# Reading a Helical Surface: What a Streptococcal Domain Asks of a Small Binder

Look first at the surface to be covered. It is built mostly from helices, and it mixes two characters. Greasy patches of leucine, isoleucine and tyrosine offer places to bury oily side chains. Around them run charged stretches, some rich in glutamate, others carrying arginine and lysine. A binder here has to satisfy both.

The target is a DUF1492 domain-containing protein from Streptococcus, and the sequence shown may be only one domain of it. The binder is a minibinder of 82 residues. Both the structures and the binding outcomes discussed here are computed from models of the two proteins together; nothing has been measured.

Target sequence: MKGQTFDSMPKSQSNDNRTEEMNIKAIDRIAELYQEIEKEYKEQEELVRAIEELEEPIENIVMRLLYIDGLPWSQIQRRLNCSNATIQRARDKAISHLSKIFDNNGSK

Starting binder sequence: SDSVITARLFFLVALRQLIKLDLGKIKSIEELEREYERARRIYAQVSADDDDSDESRRVKRILEILFDAFEDRFDFFRRRRQ

Computed backbone of the complex, before any changes:
């Protein structure tokens, strides 16, 4: 098990100090990064929910695999045993339905 | 509009890829370079869709923080090669 520990501040040395300062800076920047990603992903929660609630089954699964799971097109074709044209049609129809949902709700 | 939804879907994919990234777990400079190139492609796509929206600006800010983090990690590996 390789958990991170954040209690790793060793003693000070001239060159070691600079290396340790760079390590601390990198750790802090990574934490900042994940905080911002998580915040922005939460802002996208309405769109994710709308995808998950798409009524047409092919639209639902295609959009989840493409945009929530992030699978490459070839893997989606194999998993669903569908042509690329079928997947493209389902995506296009799903986008149209999502646009209508957000226009009808008066939200952006 | 379909174009607004398409842009939002694109940013959603970008965020999903960024959430999966763990810079602290990358063990080699070769792996770091591969992940850097992936992040550069995301940035190029976001920049091509630059319509100066609040969403676009927020995603670009995230990517700027990410590139600073990559820079720190590249410096770390360069020092450790000695």
């Amino acid at each position: 098990m390789k958990g991170q520990t954040f209690d790793s501040m060793p003693k000070s040395q001239s060159n070691d100090n600079r290396t340790e300062e760079m390590n601390i800076k990198a750790i802090d920047r990574i934490a900042e990064l994940y905080q911002e990603i998580e915040k922005e992903y939460k802002e996208q929660e309405e769109l994710v929910r709308a995808i998950e609630e798409l009524e047409e089954p092919i639209e639902n699964i295609v959009m989840r695999l493409l945009y929530i799971d992030g699978l490459p097109w070839s893997q989606i074709q194999r998993r669903l045993n569908c042509s690329n044209a079928t997947i493209q049609r389902a995506r296009d129809k799903a986008i149209s339905h999502l646009s209508k949902i957000f226009d009808n709700n008066g939200s952006k | 509009s379909d174009s607004v939804i398409t842009a939002r879907l694109f940013f959603l994919v970008a965020l999903r890829q960024l959430i999966k990234l763990d810079l602290g777990k990358i063990k080699s400079i070769e792996e770091l370079e591969r992940e850097y190139e992936r992040a550069r492609r995301i940035y190029a796509q976001v920049s091509a869709d630059d319509d100066d929206s609040d969403e676009s600006r927020r995603v670009k800010r995230i990517l700027e923080i990410l590139f600073d983090a990559f820079e720190d990690r590249f410096d770390f590996f360069r020092r450790r090669r000695q």

The binder meets the target with its helix 1 and helix 3. On helix 1, Ile5 and Leu9 reach the target's Ile95, and Leu9 also touches Leu47, Met63 and Tyr67. Further along, Leu15 and Ile19 lie against Tyr41. On helix 3, the binder's Arg58 forms a salt bridge with the target's Glu40, Ile65 and Leu66 rest on Leu33, and Asp68 and Asp72 pair with Arg29. Near the end of that helix, Phe76 touches Asn23.

This is the first current lead. Each design below changes the lead of its moment, and the question is always the same: what happens to predicted binding?

## L15R

Q: Position 15 is on the binder's helix 1. What does L15R do to the binder's predicted affinity for the target?

A: Lowers it, so the current lead stays. Leu15 packs against the target's Glu40 and Tyr41. Arg15 gives up both and lies against Gln44 instead. Nearby, the binder's Arg61 gains a salt bridge with Glu36, yet the prediction still falls. A likely reason is that a greasy contact with Tyr41 is lost, while the new charge finds no acidic partner of its own.

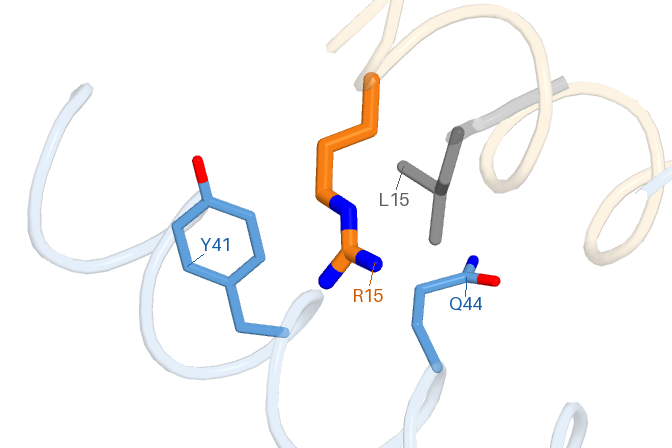
L15R, with the old side chain in gray, the new one in orange, and the target's Tyr41 and Gln44 in blue; the old binder is laid onto the new pose. The close-ups each come from a single predicted structure, whose polar contacts are dashed; the description keeps to bonds found in a majority of the models.

## L66I

Q: Now helix 3, where leucine becomes its close relative isoleucine. Predict the direction in which L66I shifts affinity for the target.

A: Neither direction; predicted affinity is about the same, and the lead is kept. Both Leu66 and Ile66 rest on the target's Leu33. Some neighboring contacts with Glu32, Glu36 and Glu40 disappear, while others form with Glu38 and Asn23. The swap keeps size and greasiness nearly constant, which probably explains the small effect.

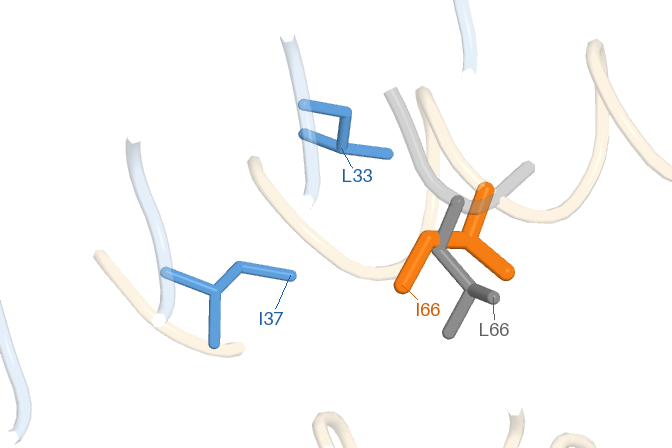
L66I, drawn with the target's Leu33 and Ile37.

## I62M

Q: Still on helix 3, a branched side chain gives way to a longer, more flexible one. Tell me plainly whether I62M helps or harms the binder's predicted binding.

A: Neither, really; the lead does not change. Ile62 touches the target's Glu36, Ile37 and Glu40, and Met62 keeps the last two. Small contacts come and go around it. Since methionine is also greasy, it can plausibly fill much the same role beside Ile37.

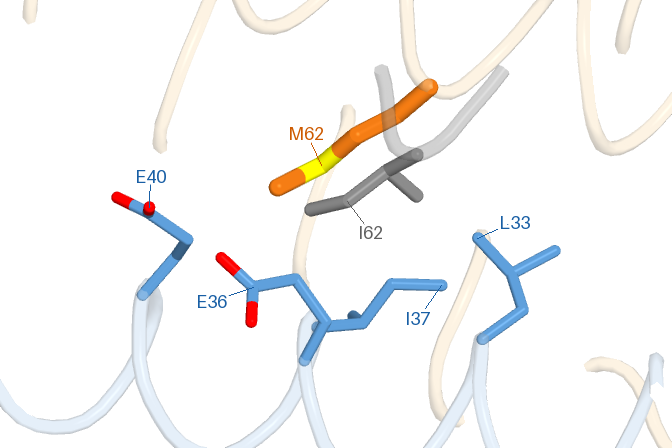
I62M, drawn with the target's Leu33, Glu36, Ile37 and Glu40.

## I19R

Q: Back to helix 1, where a greasy residue becomes a long, positively charged one. What's I19R likely to do to predicted binding?

A: Likely enhance it, and this design becomes the current lead. Ile19 packs against the target's Ile37 and Tyr41. Arg19 keeps both contacts and adds a salt bridge with Glu38. The inference is attractive: arginine is long enough to retain the greasy contacts while its charge answers a nearby acid.

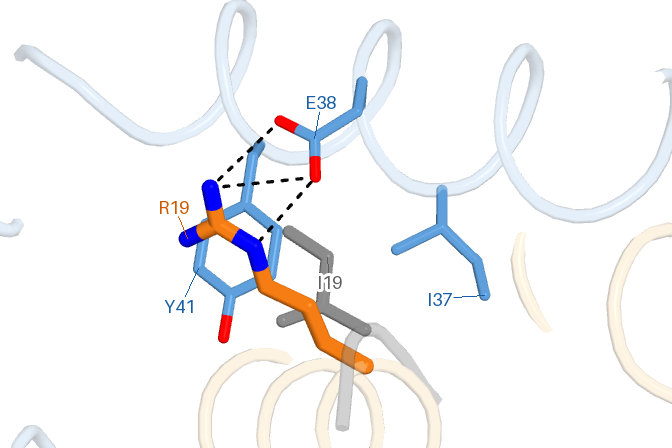
I19R, drawn with the target's Ile37, Glu38 and Tyr41.

## T6E

Q: Near the start of helix 1, a small polar residue becomes acidic. What does T6E do to the binder's predicted affinity for the target?

A: Nothing meaningful; predicted affinity holds steady, and the Arg19 design remains the lead. Thr6 makes only marginal contact with the target's Arg91 and Ile95. Glu6 packs on Ile95 and forms a salt bridge with Arg91. That looks like a gain on paper, but perhaps an exposed charge pair repays little more than the cost of pulling both partners out of water.

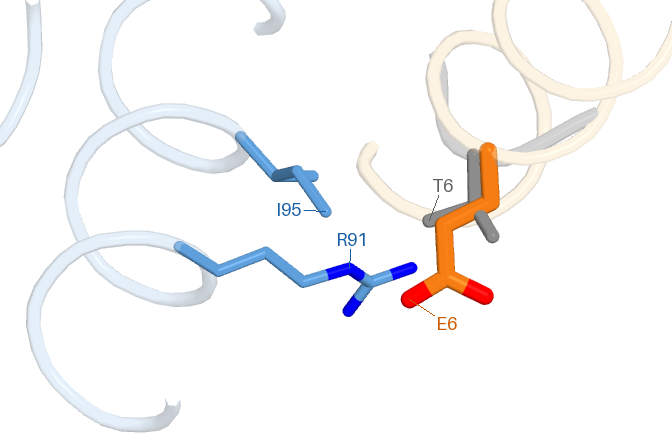
T6E, drawn with the target's Arg91 and Ile95.

## L15A/R19L/I65K

Q: Three swaps together: two on helix 1, one on helix 3. Predict the direction in which L15A/R19L/I65K shifts affinity for the target.

A: Downward, and by a large margin in the prediction; the lead survives. Ala15 keeps Tyr41 but loses Glu40. Leu19 still packs on Ile37 and Tyr41 but no longer has the salt bridge with Glu38. Lys65 holds on to Leu33 and lets go of Glu32. In addition, the binder's Leu21 loses its backbone hydrogen bond to Tyr34. Less greasy surface and a missing charge pair both fit the fall, but this design alone cannot divide the blame.

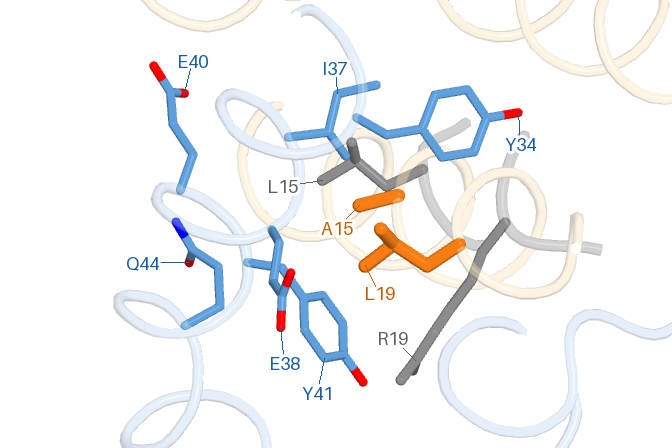
R19L and L15A, drawn with the target's Tyr34, Ile37, Glu38, Glu40, Tyr41 and Gln44.

## D2E

Q: At the very start of helix 1, one acid replaces another. Tell me plainly whether D2E helps or harms the binder's predicted binding.

A: Neither, really, and the lead is unchanged. Asp2 packs on the target's Ile95, and its backbone hydrogen-bonds to Ser99. Glu2 keeps both and reaches Ser96 as well, with a side-chain hydrogen bond. One extra polar contact at the edge of the interface seems to count for little here.

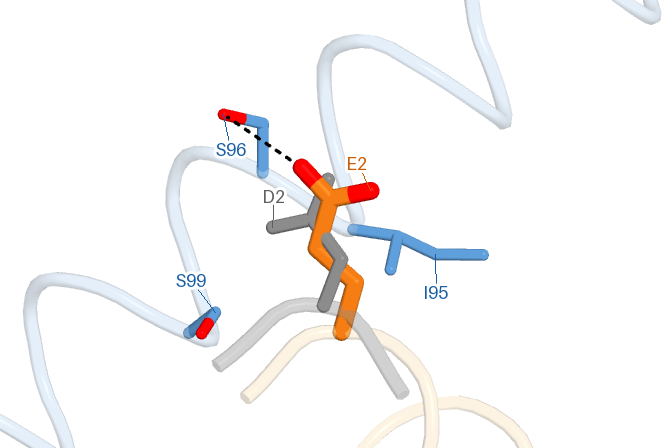
D2E, drawn with the target's Ile95, Ser96 and Ser99.

## D2M

Q: Same position, but now the charge is removed altogether. What's D2M likely to do to predicted binding?

A: Likely nothing; the lead stands. Met2 keeps the contact with the target's Ile95 and the backbone hydrogen bond to Ser99, and it also packs on Ser96. Losing the acid costs nothing visible, which suggests that the side chain's charge is not what matters at this spot.

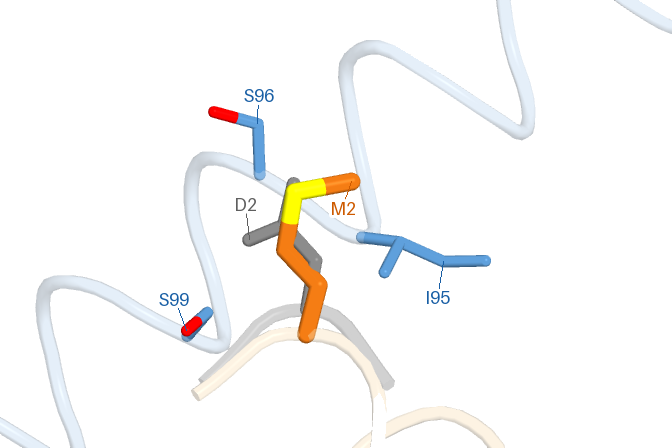
D2M, drawn with the target's Ile95, Ser96 and Ser99.

## D2T

Q: And a small, uncharged polar residue in the same place? What does D2T do to the binder's predicted affinity for the target?

A: Nothing meaningful once more, so the lead carries on. Thr2 retains the packing on the target's Ile95 and the backbone hydrogen bond to Ser99. An acid, a greasy residue and a small polar one all give similar predictions. The shared feature is the backbone bond, which does not depend on a particular side chain.

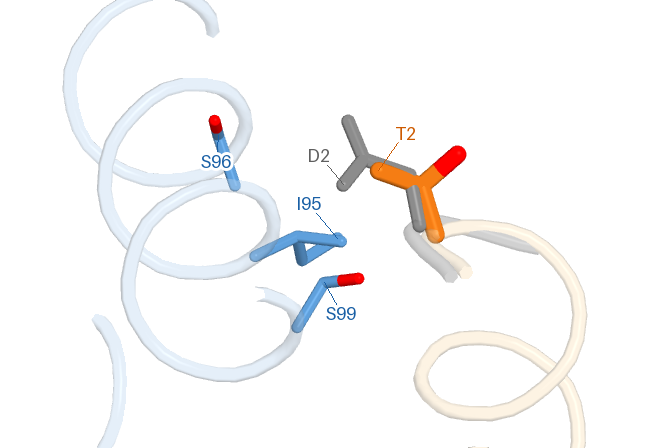
D2T, drawn with the target's Ile95, Ser96 and Ser99.

## D75K

Q: Toward the end of helix 3, a negative charge becomes a positive one. Predict the direction in which D75K shifts affinity for the target.

A: Neither direction; predicted affinity is likely unchanged, and so is the lead. Asp75 and Lys75 alike just graze the target's Met22. With so little contact before or after, even a full reversal of charge has little to act on.

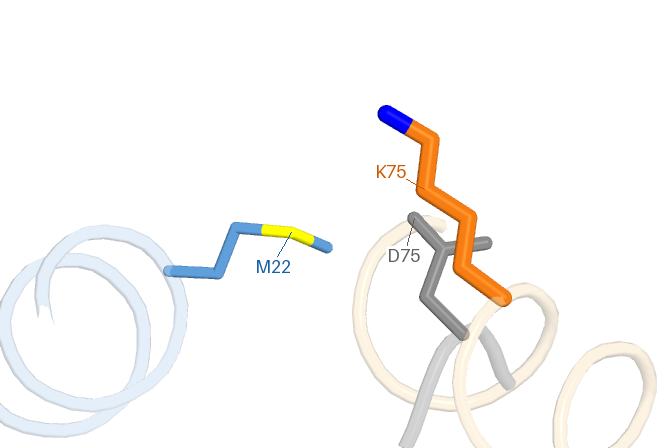
D75K, drawn with the target's Met22.

## R19L

Q: Return to position 19 on helix 1, this time with a single swap. Tell me plainly whether R19L helps or harms the binder's predicted binding.

A: Harms, so Arg19 is kept. Leu19 still packs on the target's Ile37 and Tyr41, but the salt bridge with Glu38 is gone. The binder's Leu12 also loses contact with Tyr67. Isoleucine and leucine both trail arginine here, consistent with the charge pair adding something that greasy contact alone does not supply.

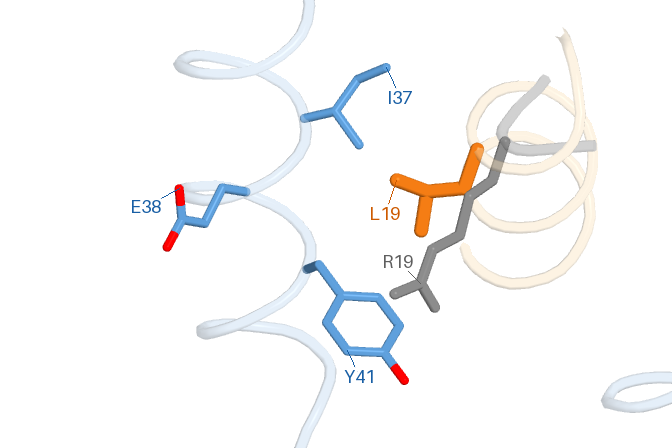
R19L, drawn with the target's Ile37, Glu38 and Tyr41.

## F76L

Q: Near the end of helix 3, a bulky aromatic ring becomes a smaller greasy side chain. What's F76L likely to do to predicted binding?

A: Likely enhance it, and the design takes over as the current lead. In the previous lead, Phe76 has no steady contact with the target. Leu76 packs on Met22 and Asn23, and the binder's Arg79 now lies against Arg18. Perhaps the smaller side chain simply fits this stretch better than the ring.

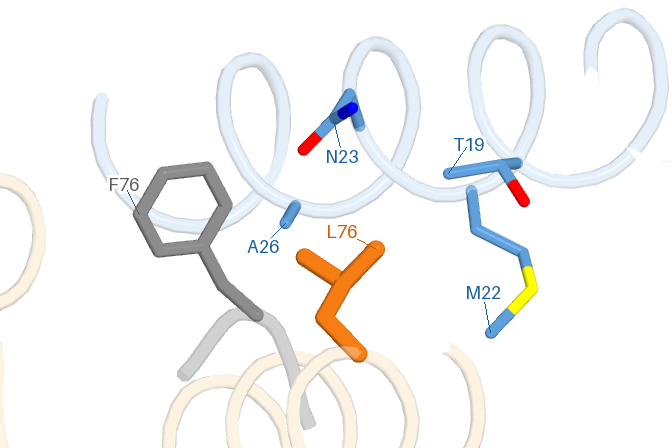
F76L, drawn with the target's Thr19, Met22, Asn23 and Ala26.

## L76N

Q: What if that position becomes polar, near a target asparagine? What does L76N do to the binder's predicted affinity for the target?

A: Lowers it; Leu76 stays in the lead. Asn76 makes only fleeting contact with the target's Met22, Asn23 and Ala26, and Arg79 no longer packs on Arg18. A polar side chain offers Met22 little greasy contact, which probably accounts for at least part of the drop.

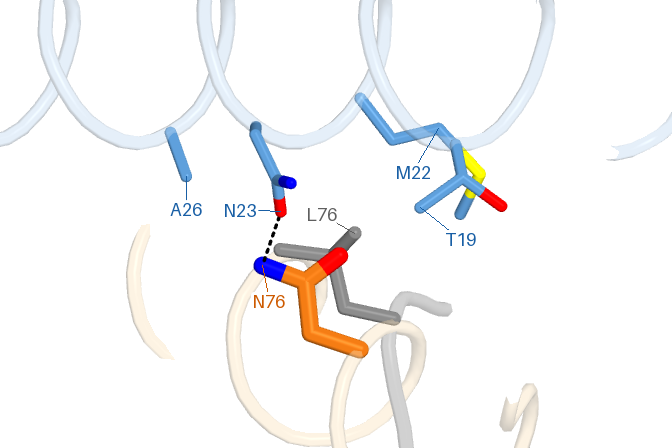
L76N, drawn with the target's Thr19, Met22, Asn23 and Ala26.

## I5M/L21F/D68E

Q: Three swaps again, two on helix 1 and one on helix 3, each fairly conservative. Predict the direction in which I5M/L21F/D68E shifts affinity for the target.

A: Neither direction; the prediction is about level, and the lead remains. Met5 keeps Ile5's contacts with the target's Ile95, Leu98, Ser99 and Phe102, and adds Leu47. Phe21 keeps the backbone hydrogen bond to Tyr34. Glu68 still packs on Arg29 and gains a salt bridge with it. Preserved character may explain the even result, though opposing effects could also be hidden in the sum.

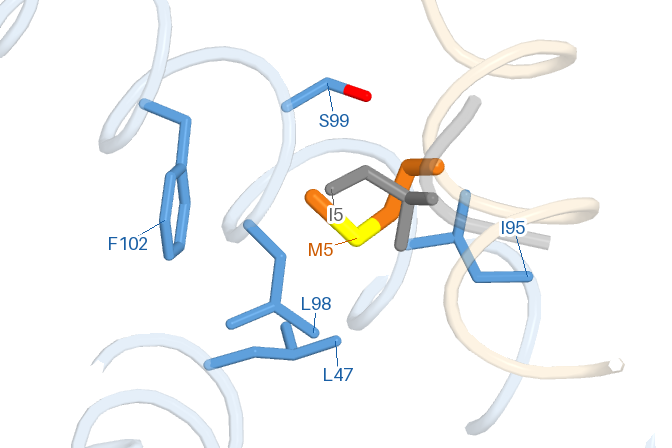
I5M, drawn with the target's Leu47, Ile95, Leu98, Ser99 and Phe102.

## D72K/L76M/R80Y

Q: All three positions lie on helix 3. Tell me plainly whether D72K/L76M/R80Y helps or harms the binder's predicted binding.

A: Harms, and the lead is retained. Asp72 forms salt bridges with the target's Lys25 and Arg29; Lys72 still packs on Lys25 and Ala26 but loses both pairs. Met76 keeps Leu76's contacts with Met22 and Asn23. Tyr80 has no steady contact, where Arg80 had only a slight one with Asn23. Placing a positive charge beside two others is the plainest suspect, but the swaps were not separated.

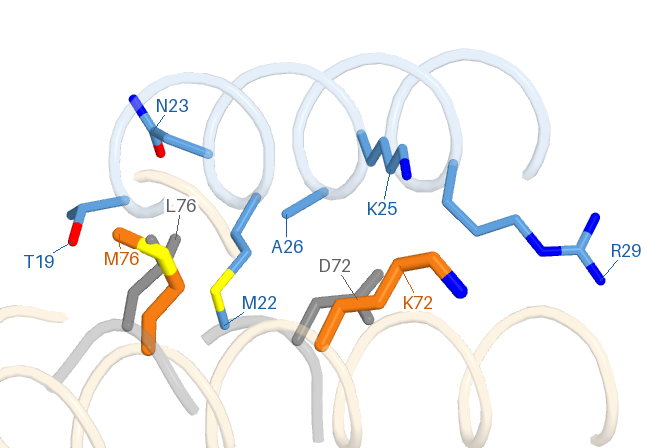
D72K and L76M, drawn with the target's Thr19, Met22, Asn23, Lys25, Ala26 and Arg29.

## L23M

Q: Position 23 lies in the loop after helix 1. What's L23M likely to do to predicted binding?

A: Likely diminish it, and severely, so Leu23 is kept. The contacts do not show why. Met23 still packs on the target's Ile30 and even gains a backbone hydrogen bond to Tyr34. The one listed loss is distant: Arg79 no longer packs on Arg18. The size of the predicted fall remains unexplained.

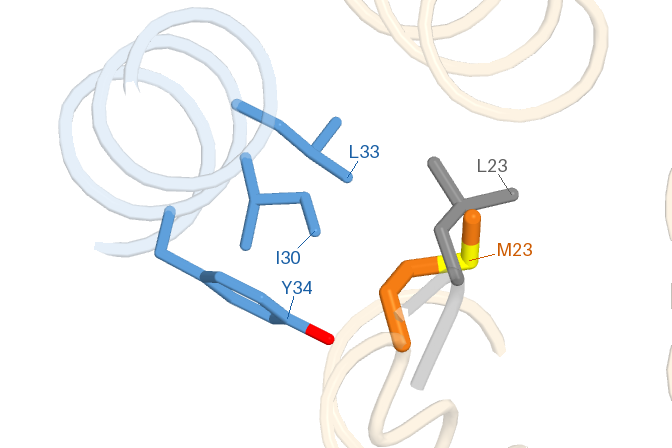
L23M, drawn with the target's Ile30, Leu33 and Tyr34.

## D2E on the newer lead

Q: The same swap as before, now with Leu76 in the background. What does D2E do to the binder's predicted affinity for the target?

A: Nothing meaningful, and the lead holds. Glu2 again packs on the target's Ile95 and Ser96, hydrogen-bonds to Ser96 and keeps the backbone bond to Ser99. The change at position 76, on the other helix, does not alter the answer.

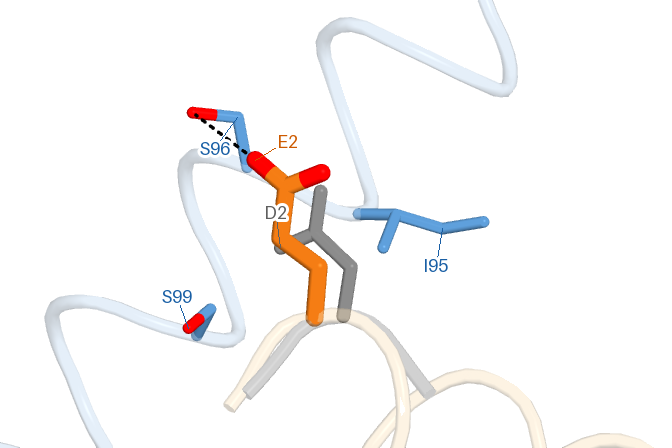
D2E, drawn with the target's Ile95, Ser96 and Ser99.

## R80A

Q: Near the end of helix 3, a long charged side chain is cut back to almost nothing. Predict the direction in which R80A shifts affinity for the target.

A: Neither direction; predicted affinity is likely unchanged, and the lead stays. Arg80 has only a faint contact with the target's Asn23, and Ala80 has none that lasts. A side chain that contributes little contact can apparently be trimmed at little cost.

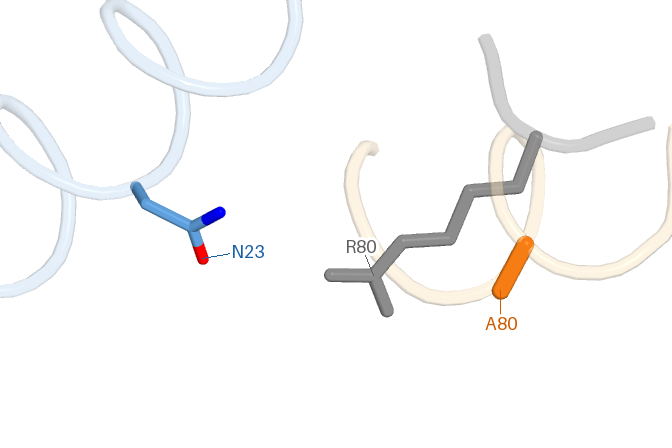
R80A, drawn with the target's Asn23.

## V13R/R16S/L66A

Q: Two swaps on helix 1 and one on helix 3. Tell me plainly whether V13R/R16S/L66A helps or harms the binder's predicted binding.

A: Helps, and this design becomes the current lead. Val13 packs on the target's Tyr67; Arg13 keeps that contact and its side chain hydrogen-bonds to the backbone of Leu66 and Leu71. Arg16 had reached the backbone of Ile68 and Asp69. Ser16 reaches the backbone of Tyr67 and Ile68 instead, and hydrogen-bonds to Tyr41. Ala66 still touches Leu33 despite its smaller size. Elsewhere, Leu9 and Leu12 gain contact with Leu47. The added polar contacts may well contribute, but no single swap can claim the gain.

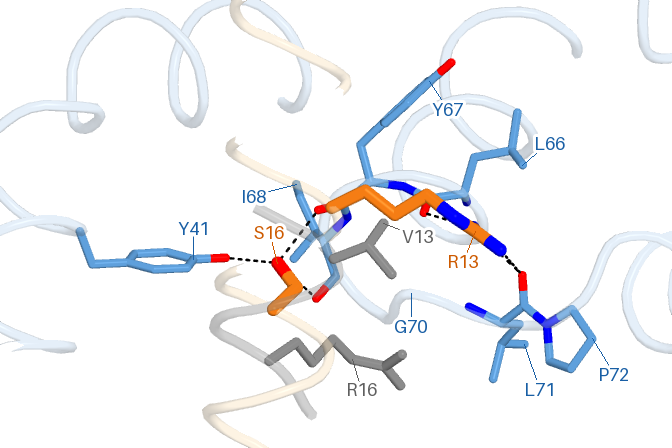
R16S and V13R, drawn with the target's Tyr41, Leu66, Tyr67, Ile68, Gly70, Leu71 and Pro72.

## The best design

The last lead is the best overall, and its binding is predicted to be far better than that of the starting design. It carries I19R, F76L and V13R/R16S/L66A.

Final binder sequence: SDSVITARLFFLRALSQLRKLDLGKIKSIEELEREYERARRIYAQVSADDDDSDESRRVKRILEIAFDAFEDRFDLFRRRRQ

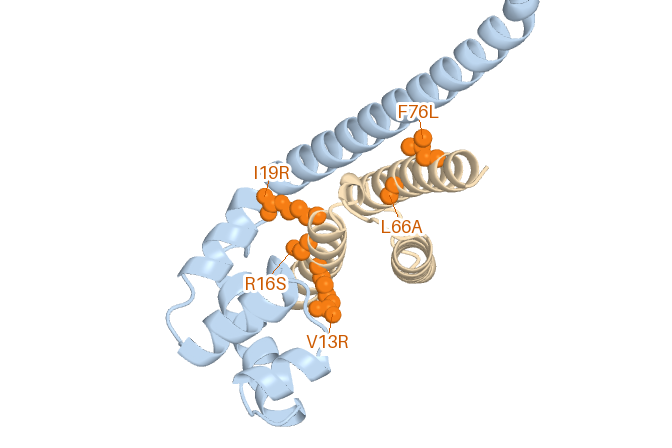
The whole final complex, with the target in pale blue, the binder in pale orange, and the side chains that differ from the start as orange spheres.

## What this target wants from a binder

Begin with the greasy core. On helix 1, Ile5, Leu9 and Leu12 cover the target's Leu47, Tyr67, Ile95 and Leu98 between them. The predictions favor greasy side chains here, though only position 5 was varied, and methionine there came with other swaps. At position 15, leucine against Tyr41 is favored over arginine; alanine was seen only in a combination that fared much worse.

Next, match charge where the partner is within reach. Position 19 gives the clearest lesson: arginine, touching Ile37 and Tyr41 while pairing with Glu38, is predicted to beat both isoleucine and leucine. Yet charge is no cure-all, as Arg15 and Glu6 show. On helix 3, Asp72 faces Lys25 and Arg29, so an acid looks sensible and a lysine risky, but that lysine was never tested alone.

At position 76, the predictions favor leucine beside Met22 over phenylalanine or asparagine; methionine remains unresolved. At position 23, keep leucine, even though the contacts give no reason. Position 62 accepts isoleucine or methionine, and position 66 accepts leucine or isoleucine, with alanine tolerated in the best design. Arg13 and Ser16 look promising along the stretch from Leu66 to Leu71, but only as part of a set.

Finally, spend little effort on positions 2, 75 and 80, where single swaps barely move the prediction. What should be avoided is trading a well-packed greasy residue for a polar or charged one that finds no good partner, or giving up a charge pair that already sits over a greasy contact.